# Shaping a nanobody against a mannose PTS component

The target is the PTS system mannose-specific EIIBCA component from Bacillota, possibly a single domain of it.

Target sequence: MNISSIMSKNIIFLGLSASSREEAVRTMADGMVQYGYVSDKEKYLAAVRERENEGTTGIGFGVAIPHGKSDGVKSPCLAYARLAAPVDWNSFDGKPVTSVFLIGVPEKNAGNDHLKILIAISKRLMHEDFRQKLAQAATPEEILEVIKSIDE

Starting nanobody, numbered sequentially along the chain: QVQLQESGGGLVQPGGSLRLSCAASGFTNSNYNMGWFRQAPGKEREFVAASTRSGGSTNYADSVKGRFTISTDNAKNTVYLQMNSLNSGDTAVYYCAALVLSTDRGDPDAIRAYWGQGTQVTVSS

Modelled complex:
């Protein structure tokens, strides 16, 4: 499974306004519902919140990867948001978040492919040049191009 | 089994230096970041420094910038914290932490933090 195959420009948000982690995730999840990835938003959001309570998904360097496995997810999906202002995520490096990758997976999707995709995303996010390309992208299409480079 | 072992803590005079080490084991085929945190008596644990495993990106708490340096030795799976110009506000238990971004141990949730047992640093006037 390619990372670019589970991301759509319709769930890429550039300049997302949110005052909290929960608000950011909820707004992104609204897009996942609108475009058919999530059938039960509140069930999915509960799973994301439960995972976050086990430990921050703020991995450092301004990036968070909130995620949830839920019966409320119809198909694997990856949303991206560049936040309009930094938001506290209790991140590993103490810095607020400006880039959010929201991942949804169905409850029965326990294949290793999703772990491999999450490894690939987080590995690339540790490189400053990759983070800069995301920050400099002006359109959802440009975000998708940067994400496609992970699949190479 | 994931294990983190800190060393190098101790008693030091104000203005002195210490170097902390943290050896990591049990991270087979894992992608992780390393960091240092500290907890003074009666306070919440606070972030000190973090580094990518490769050492290519680092961040510091404002209170330690310019005085502390984090570094890594990938061949030894070890992270270091060089602490210079120590003052009484640096007195704390220092914890090594690893943020594991993924593992092949069957855990379906990525991004999990692991902690060492801590090493005491005391700056005494």
């Amino acid at each position: 499974m390619n990372i670019s195959s589970i991301m759509s420009k319709n769930i890429i948000f550039l300049g997302l306004s949110a005052s909290s982690r929960e608000e950011a995730v909820r707004t992104m999840a609204d897009g996942m519902v609108q475009y058919g990835y999530v059938s039960d938003k509140e069930k999915y959001l509960a799973a994301v919140r439960e995972r976050e309570n086990e430990g921050t998904t703020g991995i450092g360097f301004g990036v968070a990867i909130p995620h949830g496995k839920s019966d409320g997810v119809k198909s694997p999906c990856l949303a991206y948001a560049r936040l309009a202002a930094p938001v506290d995520w209790n991140s590993f490096d103490g810095k607020p978040v400006t880039s959010v990758f929201l991942i949804g997976v169905p409850e029965k999707n326990a294949g290793n492919d999703h772990l491999k995709i999450l490894i690939a995303i987080s590995k690339r996010l540790m490189h400053e040049d990759f983070r800069q390309k995301l920050a400099q992208a002006a359109t959802p299409e440009e975000i998708l191009e940067v994400i496609k480079s992970i699949d190479e | 089994q994931v294990q983190l072992q800190e060393s190098g803590g101790g008693l030091v005079q104000p203005g002195g230096s210490l170097r902390l080490s943290c050896a990591a084991s049990g991270f087979t085929n894992s992608n992780y970041n390393m960091g240092w945190f500290r907890q003074a008596p009666g306070k919440e644990r606070e972030f000190v420094a973090a580094s990518t495993r490769s050492g290519g990106s680092t961040n510091y708490a404002d209170s330690v910038k310019g005085r502390f340096t984090i570094s890594t030795d990938n061949a030894k799976n070890t992270v270091y914290l060089q602490m210079n110009s120590l003052n009484s506000g640096d007195t704390a238990v220092y914890y090594c932490a690893a943020l594991v971004l993924s593992t092949d141990r069957g855990d379906p949730d990525a991004i999990r933090a692991y902690w060492g047992q801590g090493t005491q640093v005391t700056v005494s006037s």

All structures and binding outcomes here are computed predictions, untested by experiment.

## Around the target's Phe61 and Met126

Problem 1. The starting nanobody is the first template, meaning the best design so far. Is its predicted binding stronger or weaker with the replacement p.Leu101Phe?

Solution. Weaker. Either side chain at this CDR3 position meets target Ile59 and Met126, but binder Ser57 loses target Phe61. The bulkier ring may disturb the neighbouring fit.

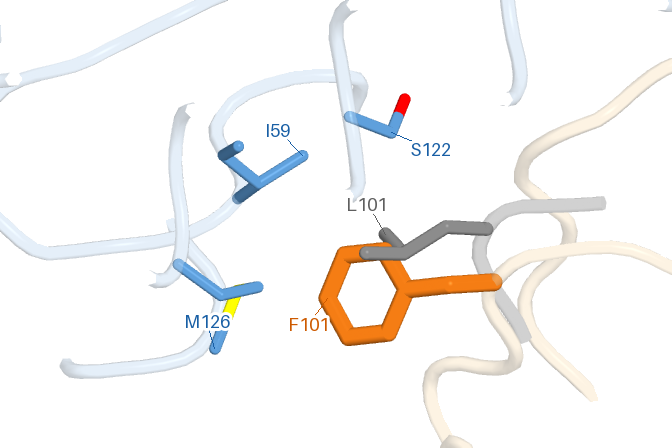
The replacement p.Leu101Phe, old side chain gray and new orange, with target Ile59, Ser122 and Met126 in blue. Throughout, dashed lines are the polar contacts of just the one model drawn; the text counts only contacts that most of the models share.

Problem 2. True or false: the variant with p.Thr52Lys and p.Asn59His is predicted to bind less tightly than the template.

Solution. True, far less tightly. These CDR2 positions originally touch target Phe61, Met126 and Lys95, whereas the variant cannot be placed reliably. Lysine may suit the hydrophobic patch poorly, though neither replacement is tested alone.

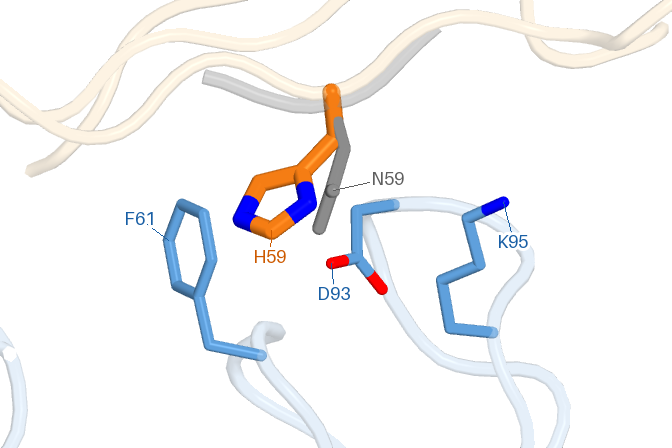
The replacement p.Asn59His, overlaid on the earlier pose, with target Phe61, Asp93 and Lys95.

Problem 3. Would p.Asn33Met tighten or loosen the modelled grip on the target?

Solution. Tighten it, so Met33 enters the template. The CDR1 asparagine only grazes target Ile59, Phe61, Phe92 and Met126. Methionine settles against the last three, probably because its longer, flexible, nonpolar chain fills the space between them.

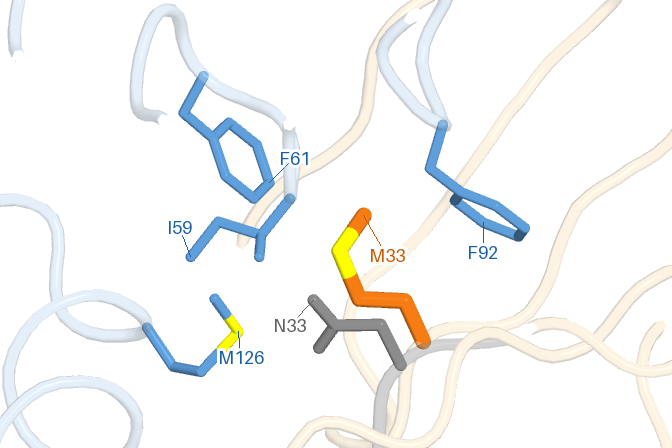
The replacement p.Asn33Met among target Ile59, Phe61, Phe92 and Met126.

Problem 4. Is the target expected to be bound less tightly after p.Ser57Asn and p.Thr103Tyr?

Solution. No, about equally tightly, and the template stays. In CDR2, Asn57 preserves serine's contact with target Phe61 and hydrogen bond to target Arg131. In CDR3, Tyr103 leans on target Leu115 and Ile119, where threonine only brushes the latter, yet no net gain follows.

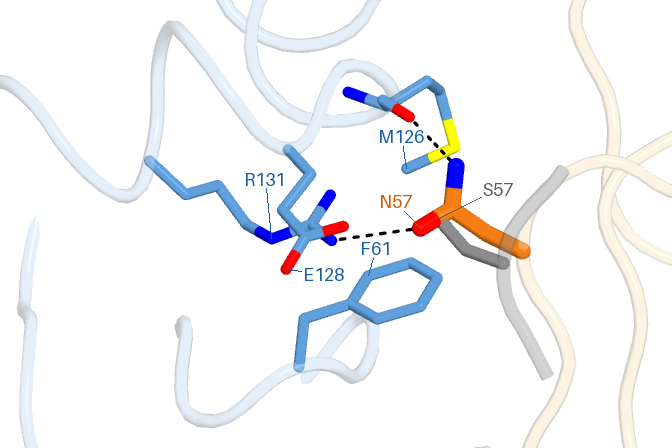
The replacement p.Ser57Asn with target Phe61, Met126, Glu128 and Arg131.

Problem 5. True or false: p.Met33Tyr with p.Ala97Tyr would boost predicted affinity.

Solution. False; it falls steeply. Binder Met33 and Ala97, at the base of CDR3, both touch target Phe92. Two large rings plausibly overcrowd that spot, and no dependable pose emerges.

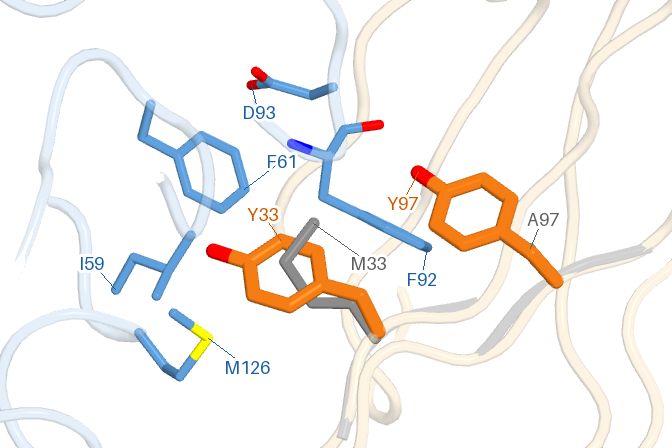
The replacements p.Met33Tyr and p.Ala97Tyr, overlaid on the earlier pose, with target Phe61, Phe92 and Met126.

## The target's helical face and adjoining loops

Problem 6. Where does the variant with p.Ser102Thr and p.Ala110Pro stand against the template in predicted binding?

Solution. Ahead, and both CDR3 replacements are kept. Alanine reaches only target Leu118, while Pro110 also covers Leu115 and Ile119. Thr102 touches target Ile119 less than serine does. Proline's ring may suit this nonpolar helix and stiffen the loop, but its contribution is not isolated.

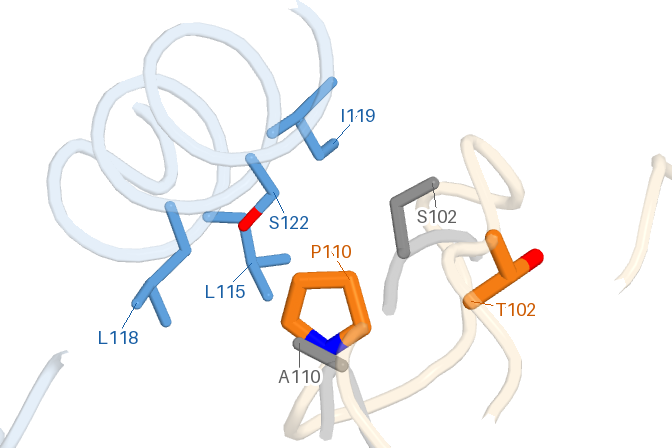
The replacements p.Ala110Pro and p.Ser102Thr with target Leu115, Leu118, Ile119 and Ser122.

Problem 7. Pick the word for predicted binding after p.Met33Asn: stronger or weaker?

Solution. Weaker, by a wide margin. Met33 now lies against target Phe61, Phe92 and Asp93, of which asparagine retains only Phe92. Binder Ser57 also loses target Phe61. The reversal supports a long nonpolar side chain here.

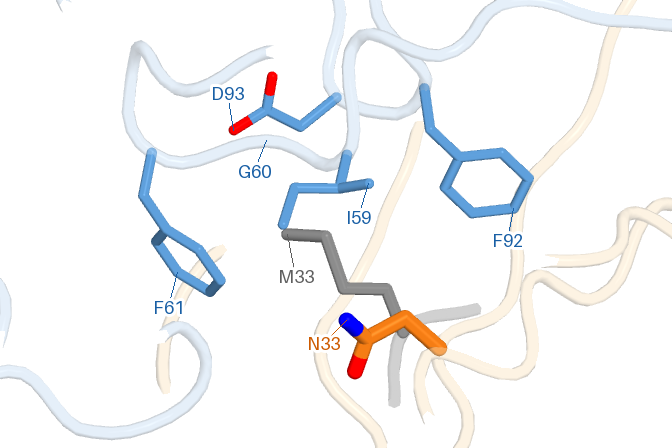
The replacement p.Met33Asn with target Ile59, Phe61, Phe92 and Asp93.

Problem 8. True or false: with p.Met33Asn and p.Leu101Met, modelled binding is less tight than the template's.

Solution. True, it is less tight. Asn33 again keeps only target Phe92, while Met101 trades target Ser122 for Ile59 and retains Met126. The drop is smaller than with Asn33 alone, so flexible Met101 may partly compensate.

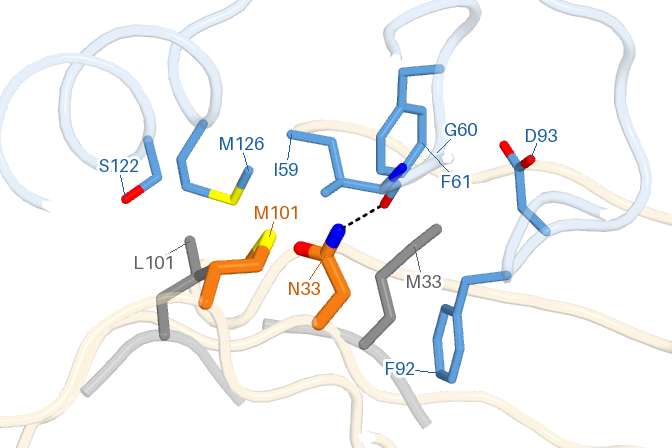
The replacements p.Met33Asn and p.Leu101Met with target Ile59, Phe61, Phe92, Ser122 and Met126.

Problem 9. Would p.Thr52Leu with p.Leu101Ser tighten or loosen the predicted grip?

Solution. Loosen it greatly. Binder position 52 switches from target Phe61 to Met126. Ser101 gives up target Ser122 and Met126, merely skimming Ile119, which binder Pro110 loses. Serine may be too small and polar, although either replacement could be responsible.

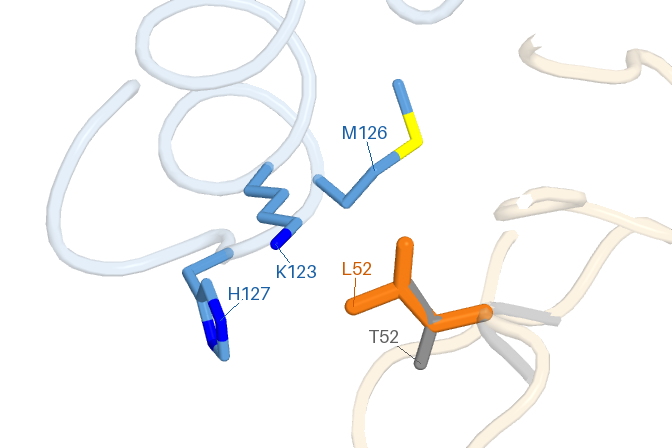
The replacement p.Thr52Leu, with the old binder overlaid on the new pose, near target Lys123, Met126 and His127.

Problem 10. Will the target be bound less tightly in the model after p.Met33Asn and p.Pro110Ala?

Solution. Yes, less tightly. The pose shifts, and Asn33 exchanges target Phe61 and Asp93 for Met126 and a hydrogen bond to the Ile59 backbone. Ala110 loses proline's nonpolar contacts, while its backbone bonds to target Arg51. Since Asn33 alone costs more, this trial does not establish a benefit from proline.

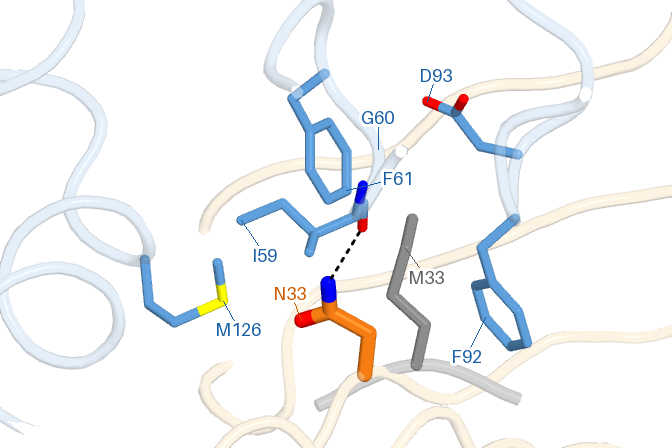
The replacement p.Met33Asn with target Ile59, Phe61, Phe92 and Met126.

## Near target Phe92 and along CDR3

Problem 11. True or false: p.Gly35Glu with p.Arg105Trp would raise computed affinity.

Solution. False; it drops sharply. In the template, CDR1's Gly35 lightly touches target Phe92, and CDR3's Arg105 has no consistent partner. A charged side chain beside that ring may be costly, but without a trustworthy pose the cause stays uncertain.

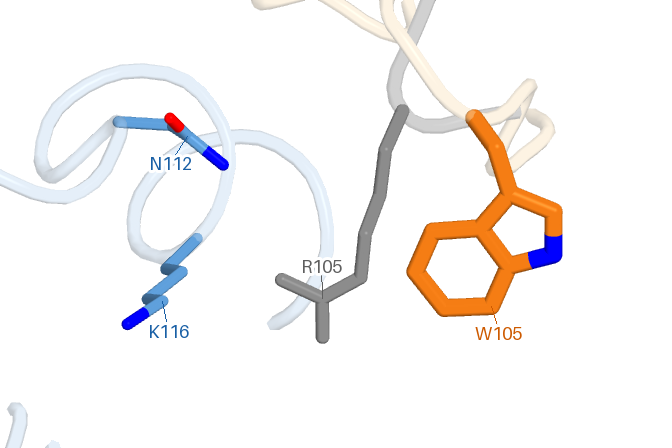
The replacement p.Arg105Trp, overlaid on the earlier pose, with target Asn112 and Lys116.

Problem 12. Where do p.Leu101Ile and p.Ala113Thr leave predicted binding relative to the template?

Solution. Ahead, and both carry forward. Ile101 preserves leucine's contacts with target Ser122 and Met126. In CDR3, Thr113 rests against target Phe92, which alanine scarcely reaches, and binder Ala50 regains contact with that ring. A snugger enclosure may explain the pair's gain.

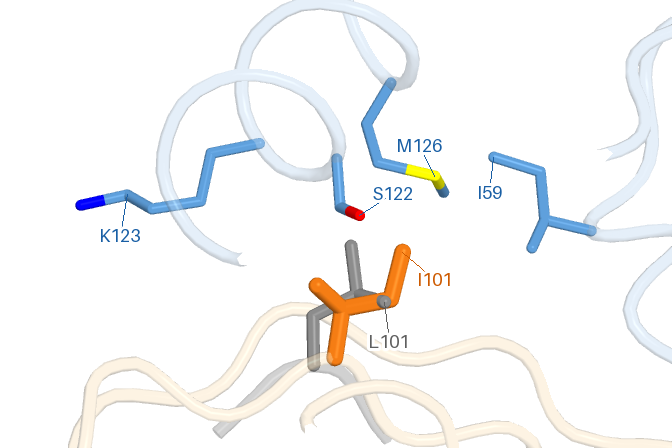
The replacement p.Leu101Ile with target Ile59, Ser122, Lys123 and Met126.

Problem 13. Stronger or weaker: which describes predicted binding with p.Met34Trp and p.Thr102Met?

Solution. Neither; it is about equal, and the template stands. CDR1 position 34 hardly meets target Phe92 either way, and Met102 loses threonine's faint contact with target Ile119. Both positions seem peripheral, although binder Met33 loses target Phe61 and binder Ala50 loses target Phe92.

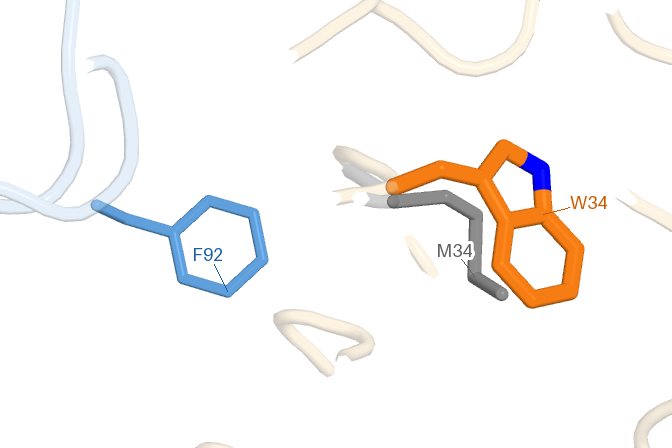
The replacement p.Met34Trp with target Phe92.

Problem 14. True or false: the variant with p.Gly35Leu and p.Pro110Ile is expected to bind less tightly than the template.

Solution. True, much less tightly. Leu35 presses on target Phe92 in a shifted pose, while binder Met33 loses target Phe92 and Asp93. Ile110 keeps target Leu115 and Leu118 but misses Ile119. Leucine may take up room that glycine leaves for the ring, though the two effects cannot be separated.

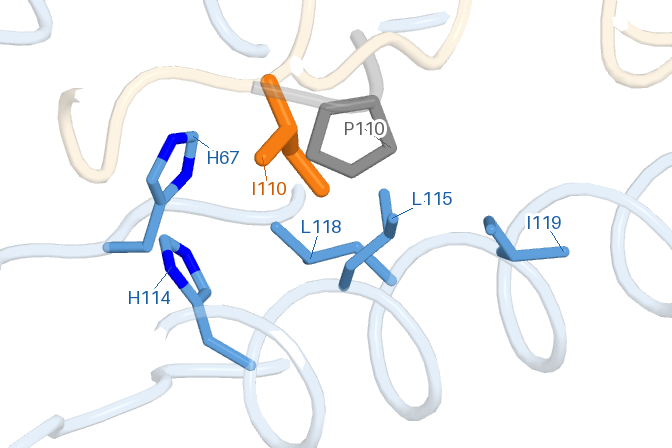
The replacement p.Pro110Ile with target Leu115, Leu118 and Ile119.

## Charged residues facing CDR3

Problem 15. Would p.Thr103Asp with p.Asp107Val tighten or loosen the computed grip?

Solution. Tighten it, and the template takes both. Asp103 exchanges threonine's contact with target Ile119 for a salt bridge to target Lys123. Binder position 107 only brushes target Leu115 before and after. The charge pair is the likelier cause, though it is not tested alone.

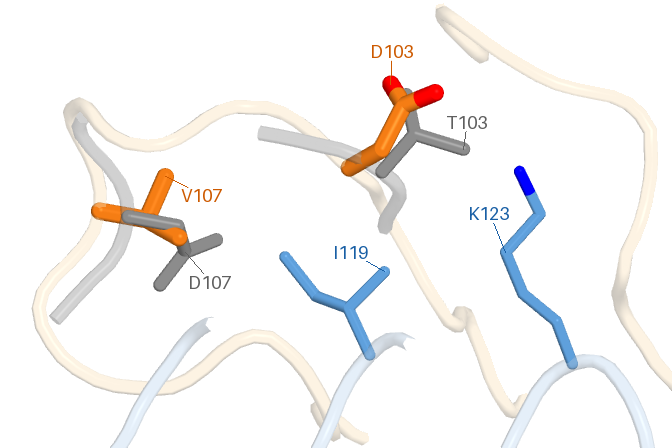
The replacements p.Thr103Asp and p.Asp107Val with target Ile119 and Lys123.

Problem 16. Is the target predicted to be held less tightly after p.Asp109His?

Solution. Yes, far less tightly. Asp109 forms a salt bridge with target Arg51 and a hydrogen bond to target His67. Histidine loses both, though it still touches Arg51 and bonds to target Glu54. The negative charge appears important here.

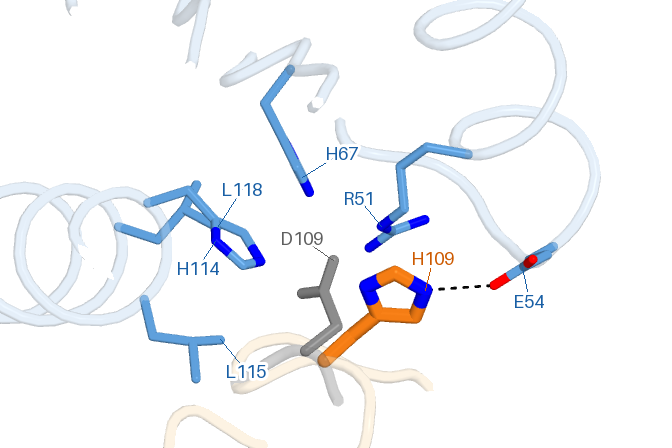
The replacement p.Asp109His with target Arg51, Glu54 and His67.

Problem 17. True or false: p.Arg105Lys would boost predicted affinity.

Solution. False; it stays about level, and arginine remains. Arg105 lies against target Leu115 but near the like-charged target Lys116. Lysine avoids that charge and largely loses Leu115, so the effects may cancel.

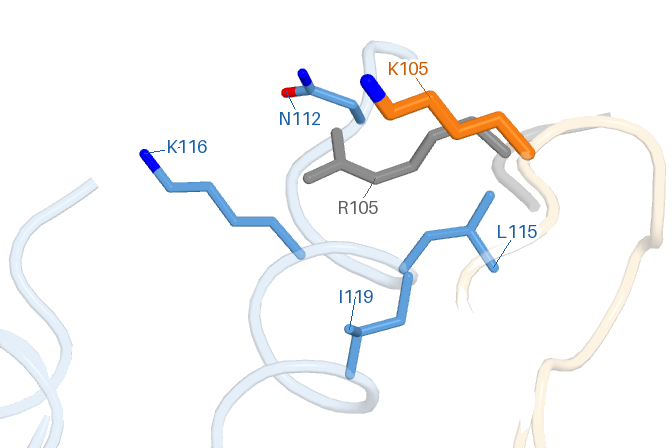
The replacement p.Arg105Lys with target Asn112, Leu115, Lys116 and Ile119.

## The whole interface

The best design comes from trial 15 and is predicted to bind far better than the start. It carries p.Asn33Met, p.Leu101Ile, p.Ser102Thr, p.Thr103Asp, p.Asp107Val, p.Ala110Pro and p.Ala113Thr.

Final sequence: QVQLQESGGGLVQPGGSLRLSCAASGFTNSNYMMGWFRQAPGKEREFVAASTRSGGSTNYADSVKGRFTISTDNAKNTVYLQMNSLNSGDTAVYYCAALVITDDRGVPDPIRTYWGQGTQVTVSS

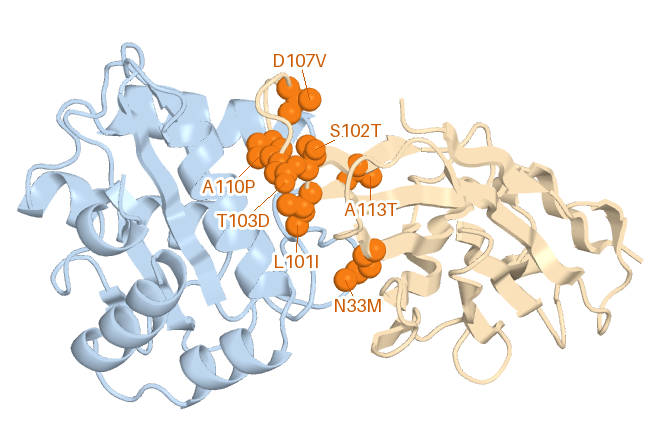
The final complex, target pale blue and binder pale orange, with side chains that differ from the start as orange spheres.

The predictions favor a close, largely nonpolar fit around target Phe61 and Phe92. Flexible binder Met33 has the clearest support, with binder Phe37, Ala50, Ala97, Leu99 and Thr113 also surrounding Phe92. Binder Ile101 and Pro110 offer compact hydrophobic surfaces to the target's helical face. Acidic side chains are favored at binder 109, facing target Arg51, and probably at 103, facing target Lys123.

The predictions disfavor asparagine at binder 33 and histidine at 109. With less certainty, because the replacements come in pairs, they also argue against bulk at binder 35 and 97, lysine or leucine at 52, and serine at 101, where phenylalanine on its own also fares worse.